Fitting a nanobody to the strands of clostridial Protein veg

This site on Protein veg from Clostridia is built mostly of beta strands, with nonpolar side chains lying among polar and charged ones. A binder has to cover the nonpolar surface while finding partners for any polar groups it cuts off from water. Every structure and binding effect described here comes from a structure prediction model's assessment of the interface, and none is measured.

The target sequence: MIKPTKNIADIKQMVKACSYKHVAVRVNLGRNKILSYSGVLSGIYPALFTVKPDDTDFLGKTAYSYSDVLCGSVKIKQIQ

The starting nanobody: QVQLVESGGGLVQAGGSLRLSCGASGTTEIPYKMGWYRQASGKQRELVASILVVGFEDYADSVKGRFTISRDNAKNTVYLQMNSLKPEDTAVYYCKASLRLHGRAYKYWGQGTQVTVSS

Computed backbone of the complex, before any changes:
Amino acid sequence: MIKPTKNIADIKQMVKACSYKHVAVRVNLGRNKILSYSGVLSGIYPALFTVKPDDTDFLGKTAYSYSDVLCGSVKIKQIQ
Amino acid sequence: QVQLVESGGGLVQAGGSLRLSCGASGTTEIPYKMGWYRQASGKQRELVASILVVGFEDYADSVKGRFTISRDNAKNTVYLQMNSLKPEDTAVYYCKASLRLHGRAYKYWGQGTQVTVSS
């Protein structure tokens, strides 16, 4: 059996470690569309987490599932 | 006080290339975001490209595949490589940097550098 490099529990732990920290977010929207922004990881919930954007006029999606991170559609890095 | 200084603008023929540079001085903090905006005569200022300190990039649709943003965090400098230039790229290009100081976010603008693309 090929062991996965990451799983949902690992992703939840990583996101929890970034709680209330300044983060960079990259979202693959499909069809060669990539969106990147920075913000504060503002909420952690059982099925999803939220980011409050630094830019108050940001209009994109700011809530993501842990599966989005696992599959690579969303990438989160701590800024600091 | 934080200052941004753009360089590298000029006159170039359509299909040509230019490289813009913008250095940030007056702070020891690395900007969490740097970017380029442009304003053509009679139009609103628009985002061209931005790059986060972690290396994540964002581009306007009109420049994807032709422009490349990069940064050197040690020099607090952002670059914009502009290839396959079109007359529609003619504008004043402004550098922007976003910093956090004592938990507060501050945004700074450069004075702008003119880019003119002749047909």

Residues are numbered sequentially along each chain, without an antibody scheme. Each candidate is made from the parent sequence, the best design so far, and compared with it.

What does V54->I do in the binder's CDR2? It is predicted to impair binding severely. Valine rests against target A24 and K77, whereas with isoleucine the model cannot place the nanobody reliably. The added methylene may crowd a snug fit. Valine stays.

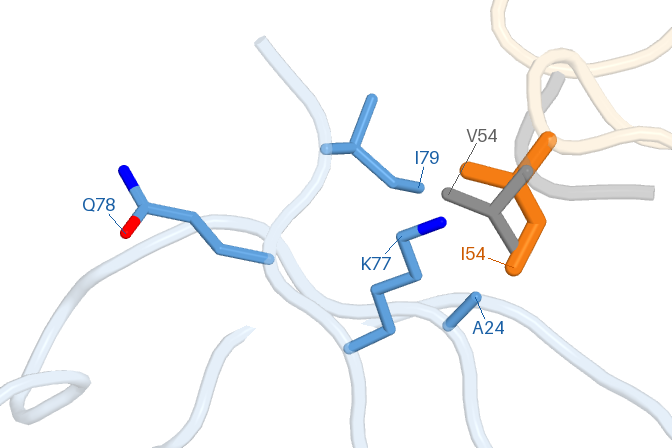
V54->I near target A24, K77, Q78 and I79, with the old side chain gray, the new one orange and target residues blue. Dashes in these pictures mark polar contacts in a single prediction; a bond that most other predictions lack is treated as absent in the text.

How does F56->I fare? The calculation strongly disfavors it. Binder F56 lies across target A24, V25, R26, K75 and K77, and the candidate has no dependable pose. A flat ring probably covers the small residues and the carbon stems of arginine and lysine better than a branched chain can.

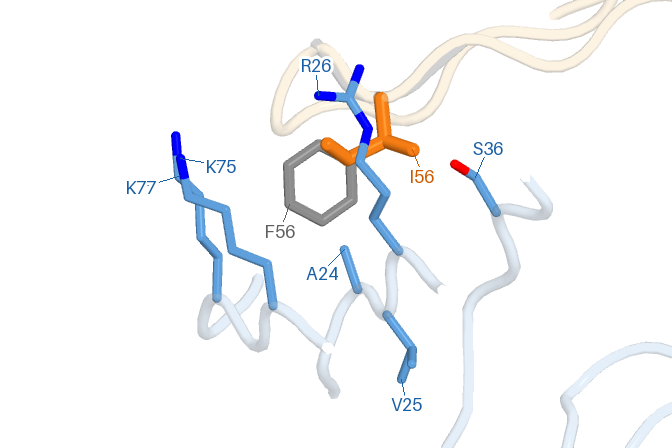
F56->I laid onto the earlier pose, with target A24, V25, R26, K75 and K77.

What follows from V53->I/E57->Q/R100->L? Predicted binding falls sharply. In the parent sequence, V53 touches target I79, the E57 backbone hydrogen-bonds to target S36, and R100 in CDR3 leans on target H22 while forming a salt bridge with target D54. Leucine cannot make that bridge, but an uncertain pose and three simultaneous changes leave the cause open.

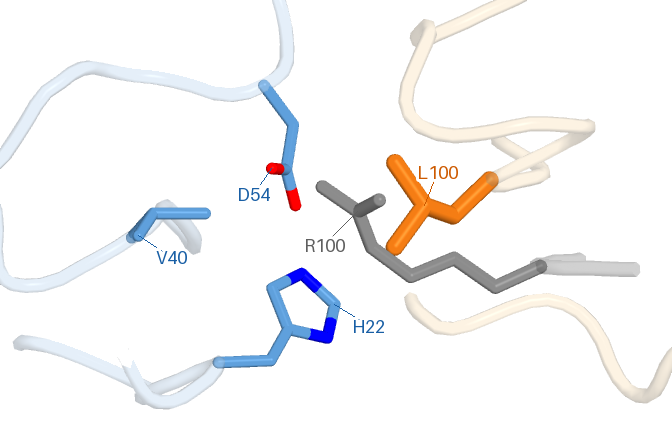
R100->L with target H22, V40 and D54.

What about D58->N in CDR2? This change is predicted to improve binding. Aspartate only grazes target I34, L35 and S36, while asparagine settles against S36 and hydrogen-bonds to its backbone. An amide can donate a hydrogen bond where a carboxylate cannot, which likely suits this strand. N58 enters the parent sequence.

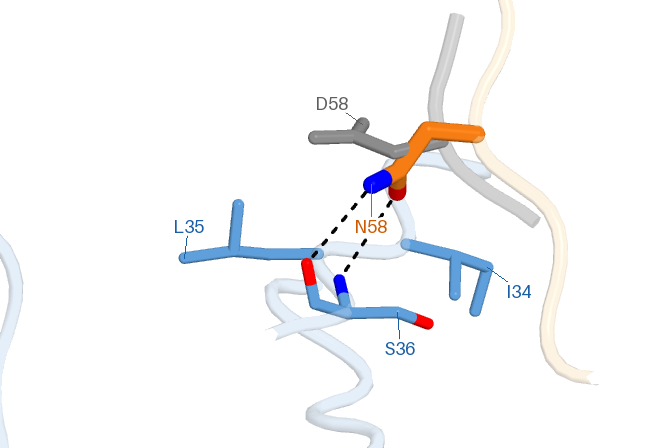
D58->N with target I34, L35 and S36.

How does V53->A/F56->L/N58->K compare? It is heavily disfavored by the calculation, which finds no trustworthy pose. The changes shorten the side chain facing target I79, remove the ring over target A24 and R26, and replace the amide bonded to target S36. Any of these could contribute.

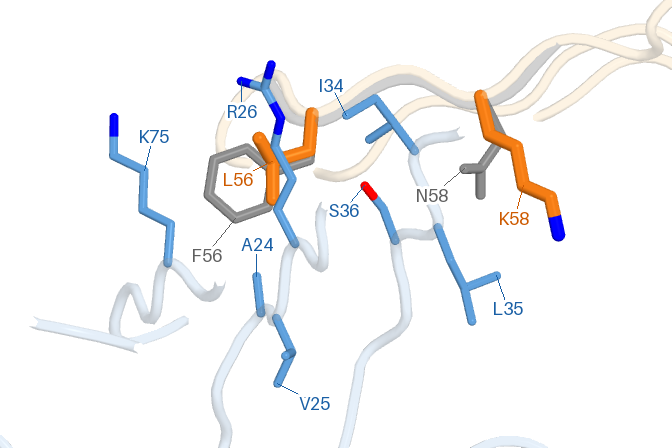
F56->L/N58->K laid onto the earlier pose, with target A24, R26, I34, S36 and K75.

What happens with R100->P? A large loss of binding is predicted, and the nanobody's placement becomes uncertain. In this parent sequence, R100 both touches and hydrogen-bonds to target H22 and pairs with target D54. Proline offers neither polar interaction and may also distort CDR3.

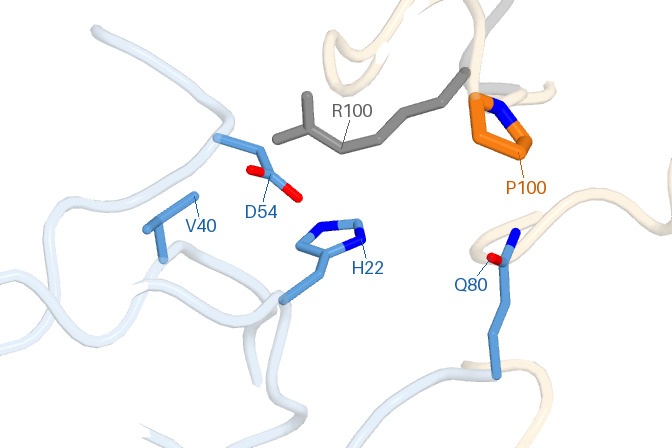
R100->P with target H22, V40, D54 and Q80.

Where does F56->K/R100->I/K107->Y lead? The calculation disfavors it by a wide margin and yields no reliable complex. Binder R100 and K107 give up the charges that pair with target D54 and D55, respectively. The new lysine might also be repelled by target R26, K75 and K77, though these effects cannot be separated.

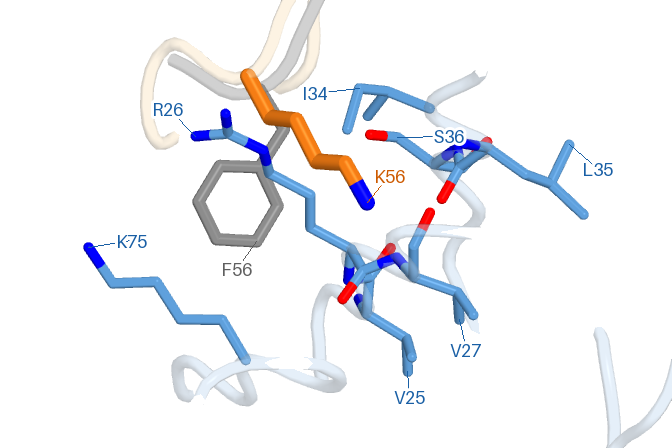
F56->K laid onto the earlier pose, with target V25, R26, I34, S36 and K75.

And Y32->F/V54->R/F56->L? Together they are predicted to impair binding greatly, leaving the pose unresolved. Binder Y32, in CDR1, contacts target H22, S38, D54 and I79 in the parent sequence. Losing its hydroxyl may matter, as may bringing arginine near target K77 or removing the binder's F56 ring.

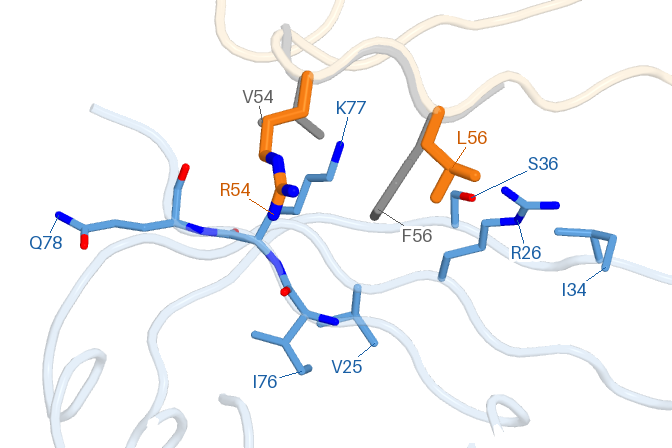
V54->R/F56->L laid onto the earlier pose, with target V25, R26, S36 and K77.

What does A105->N do in CDR3? The calculation favors it. Alanine has no lasting contact with the target, whereas asparagine reaches target D54 and hydrogen-bonds to it. Binder R100 loses its hydrogen bond to target H22, but the new pairing of amide and acid apparently outweighs that. N105 is carried forward.

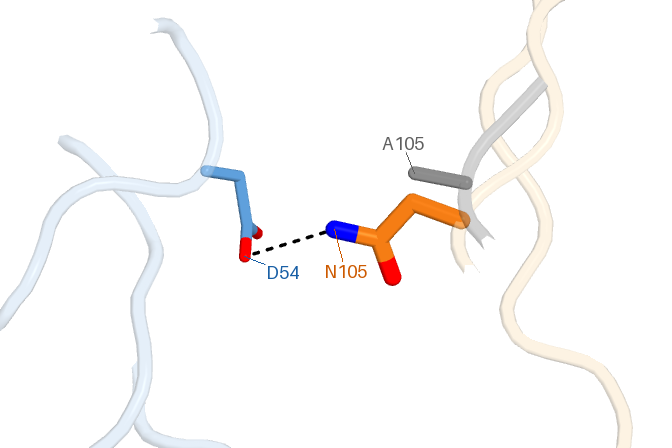
A105->N with target D54.

How does E57->A fare? Predicted binding is essentially unchanged. By now binder E57 only brushes target S36, and alanine does the same, suggesting that the acidic side chain contributes little. The parent sequence keeps E57.

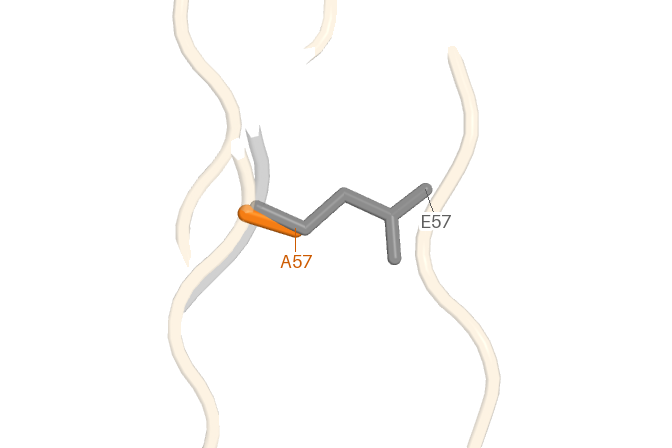
E57->A, with no target residue close enough to draw.

What comes of K33->L/L52->Y/K107->D? The combination is predicted to improve binding. In CDR2, Y52 keeps leucine's contacts with target A24, Y37 and S38, adds S36, and hydrogen-bonds to the S38 backbone. Binder K33 and K107 both lose salt bridges to target D55, and their replacements make no consistent contact. Elsewhere, the binder's V54 backbone gains a hydrogen bond to target K77, binder Y32 leaves target S38 and D54, and binder V53 leaves target I79. Tyrosine's broad ring and polar tip plausibly suit the strand, but this candidate cannot apportion the credit. All three changes join the parent sequence.

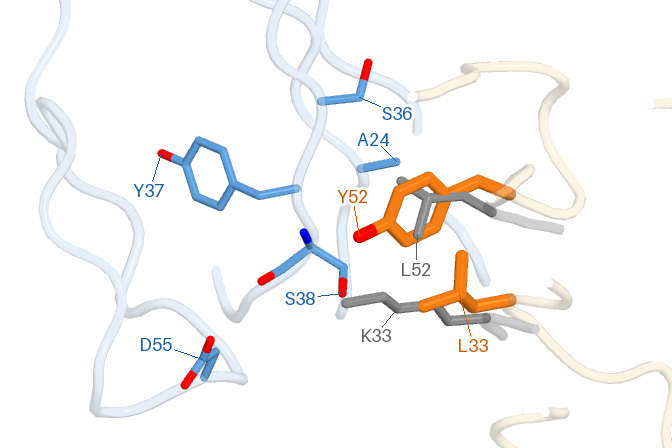
K33->L/L52->Y with target A24, S36, Y37, S38 and D55.

What is the effect of Y52->N? It is strongly disfavored by the calculation. Asparagine scarcely reaches target A24, and the contacts along target S36 to S38 vanish, hydrogen bond included. Binder V54 also loses its bond to target K77. Binder Y32 and V53 regain target D54 and I79, respectively, without making up the difference, which suggests that the interface depends on tyrosine's reach.

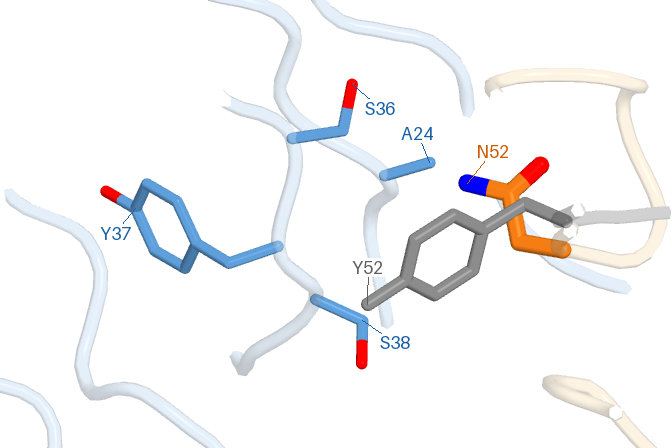
Y52->N with target A24, S36, Y37 and S38.

What does Y32->F do alone? The calculation is about indifferent. Either ring rests on target H22 and I79, so the hydroxyl seems dispensable. The backbone bond from binder V54 to target K77 disappears at little apparent cost. Y32 is retained.

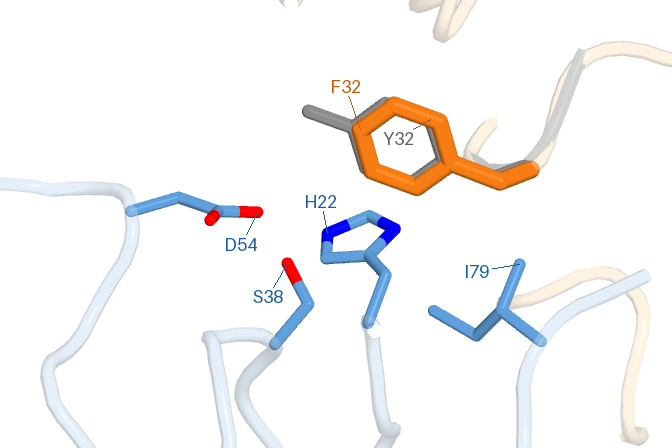
Y32->F with target H22, S38, D54 and I79.

How about Y32->H/Y52->R/V54->P? Binding is expected to suffer badly, and no credible pose emerges. Histidine puts a smaller, more polar ring at the position facing target H22 and I79, arginine replaces the ring lying along target S36 to S38, and proline constrains the backbone beside target K77. Their individual shares are unknown.

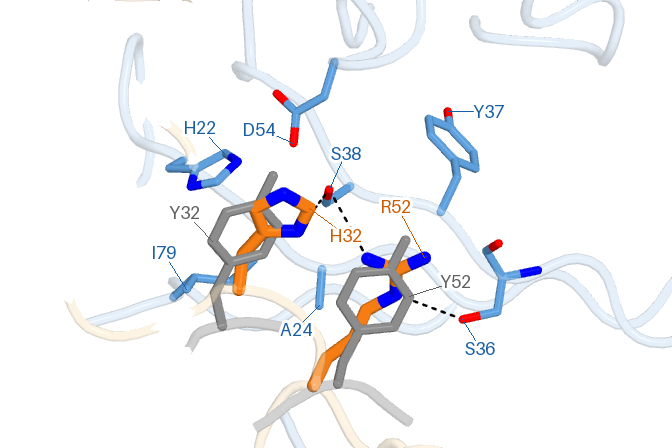
Y32->H/Y52->R with target H22, A24, Y37, S38 and I79.

What follows from N58->F? It is predicted to impair binding markedly. Phenylalanine loses both the contact and the hydrogen bond with target S36, and merely skims target I34. Like the original aspartate, its side chain has no hydrogen-bond donor, which may be what this position needs.

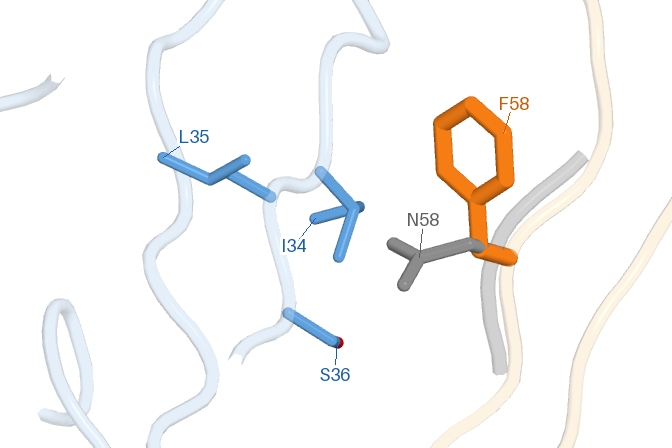
N58->F with target I34, L35 and S36.

How does R100->Y compare? The calculation strongly disfavors it. In the current parent sequence, arginine simply rests against target H22, and tyrosine does too. The bond from binder V54 to target K77 is lost, but Y32->F loses it harmlessly, so the contacts do not explain this result.

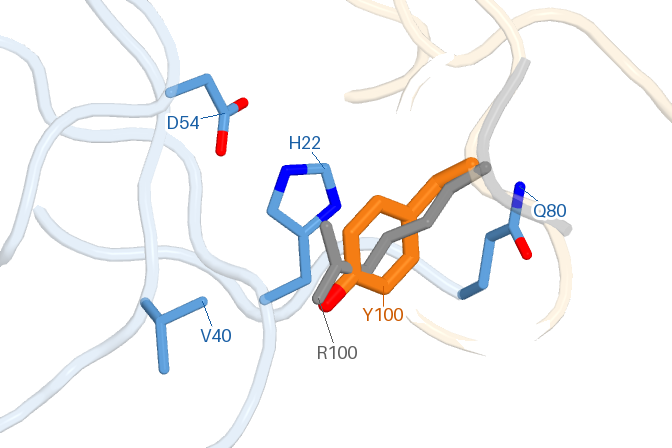
R100->Y with target H22, V40, D54 and Q80.

What happens with V54->E/F56->Y/R100->T? Modelled binding drops steeply, with no settled pose. The candidate puts a charge where valine meets target K77 and I79, adds a hydroxyl to the ring over target A24, and shortens the side chain facing target H22. Any attraction between glutamate and target K77 is evidently too little to rescue the set.

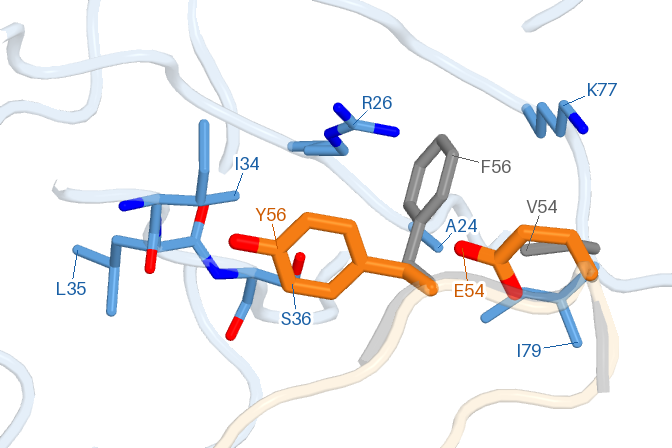
V54->E/F56->Y laid onto the earlier pose, with target A24, R26, S36, K77 and I79.

Where does Y52->V/F56->Y/N58->R lead? It is predicted to impair binding severely, and the model cannot position it with confidence. The binder side chains bonded to the backbone of target S38 and S36 are both replaced. Since single changes at binder positions 52 and 58 are already costly, the effect of F56->Y itself remains unclear.

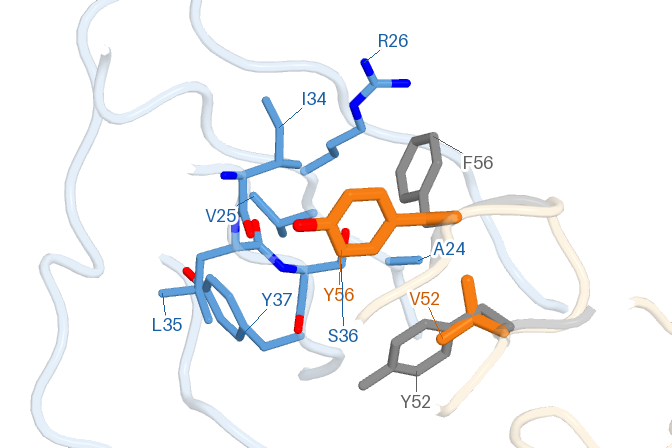
Y52->V/F56->Y laid onto the earlier pose, with target A24, V25, R26, S36 and Y37.

The best design overall carries K33->L/L52->Y/D58->N/A105->N/K107->D. The calculation favors it far above the starting nanobody and models its interface confidently.

Its sequence: QVQLVESGGGLVQAGGSLRLSCGASGTTEIPYLMGWYRQASGKQRELVASIYVVGFENYADSVKGRFTISRDNAKNTVYLQMNSLKPEDTAVYYCKASLRLHGRNYDYWGQGTQVTVSS

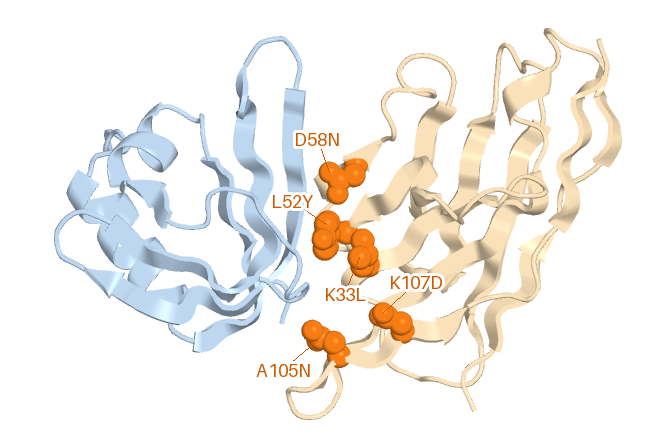
The whole final complex, with the target pale blue, the binder pale orange and side chains that differ from the start as orange spheres.

What does this target want from a binder? The predictions favor a CDR2 that combines close packing with hydrogen bonds to the target's strand backbone. That means tyrosine at binder position 52 along target S36 to S38, a compact valine at 54 against target K77 and I79, phenylalanine at 56 across the patch from target A24 to R26 and over K75 and K77, and asparagine at 58 bonded to target S36. Around this core they favor tyrosine or phenylalanine at binder position 32 and arginine at 100, both against target H22, and asparagine at 105 for target D54.

The binder's E57 side chain appears optional, as do the salt bridges to target D55 when given up alongside L52->Y. The predictions argue against isoleucine at binder position 54 or 56, a short side chain at 52, aspartate or phenylalanine at 58, and proline or tyrosine at 100.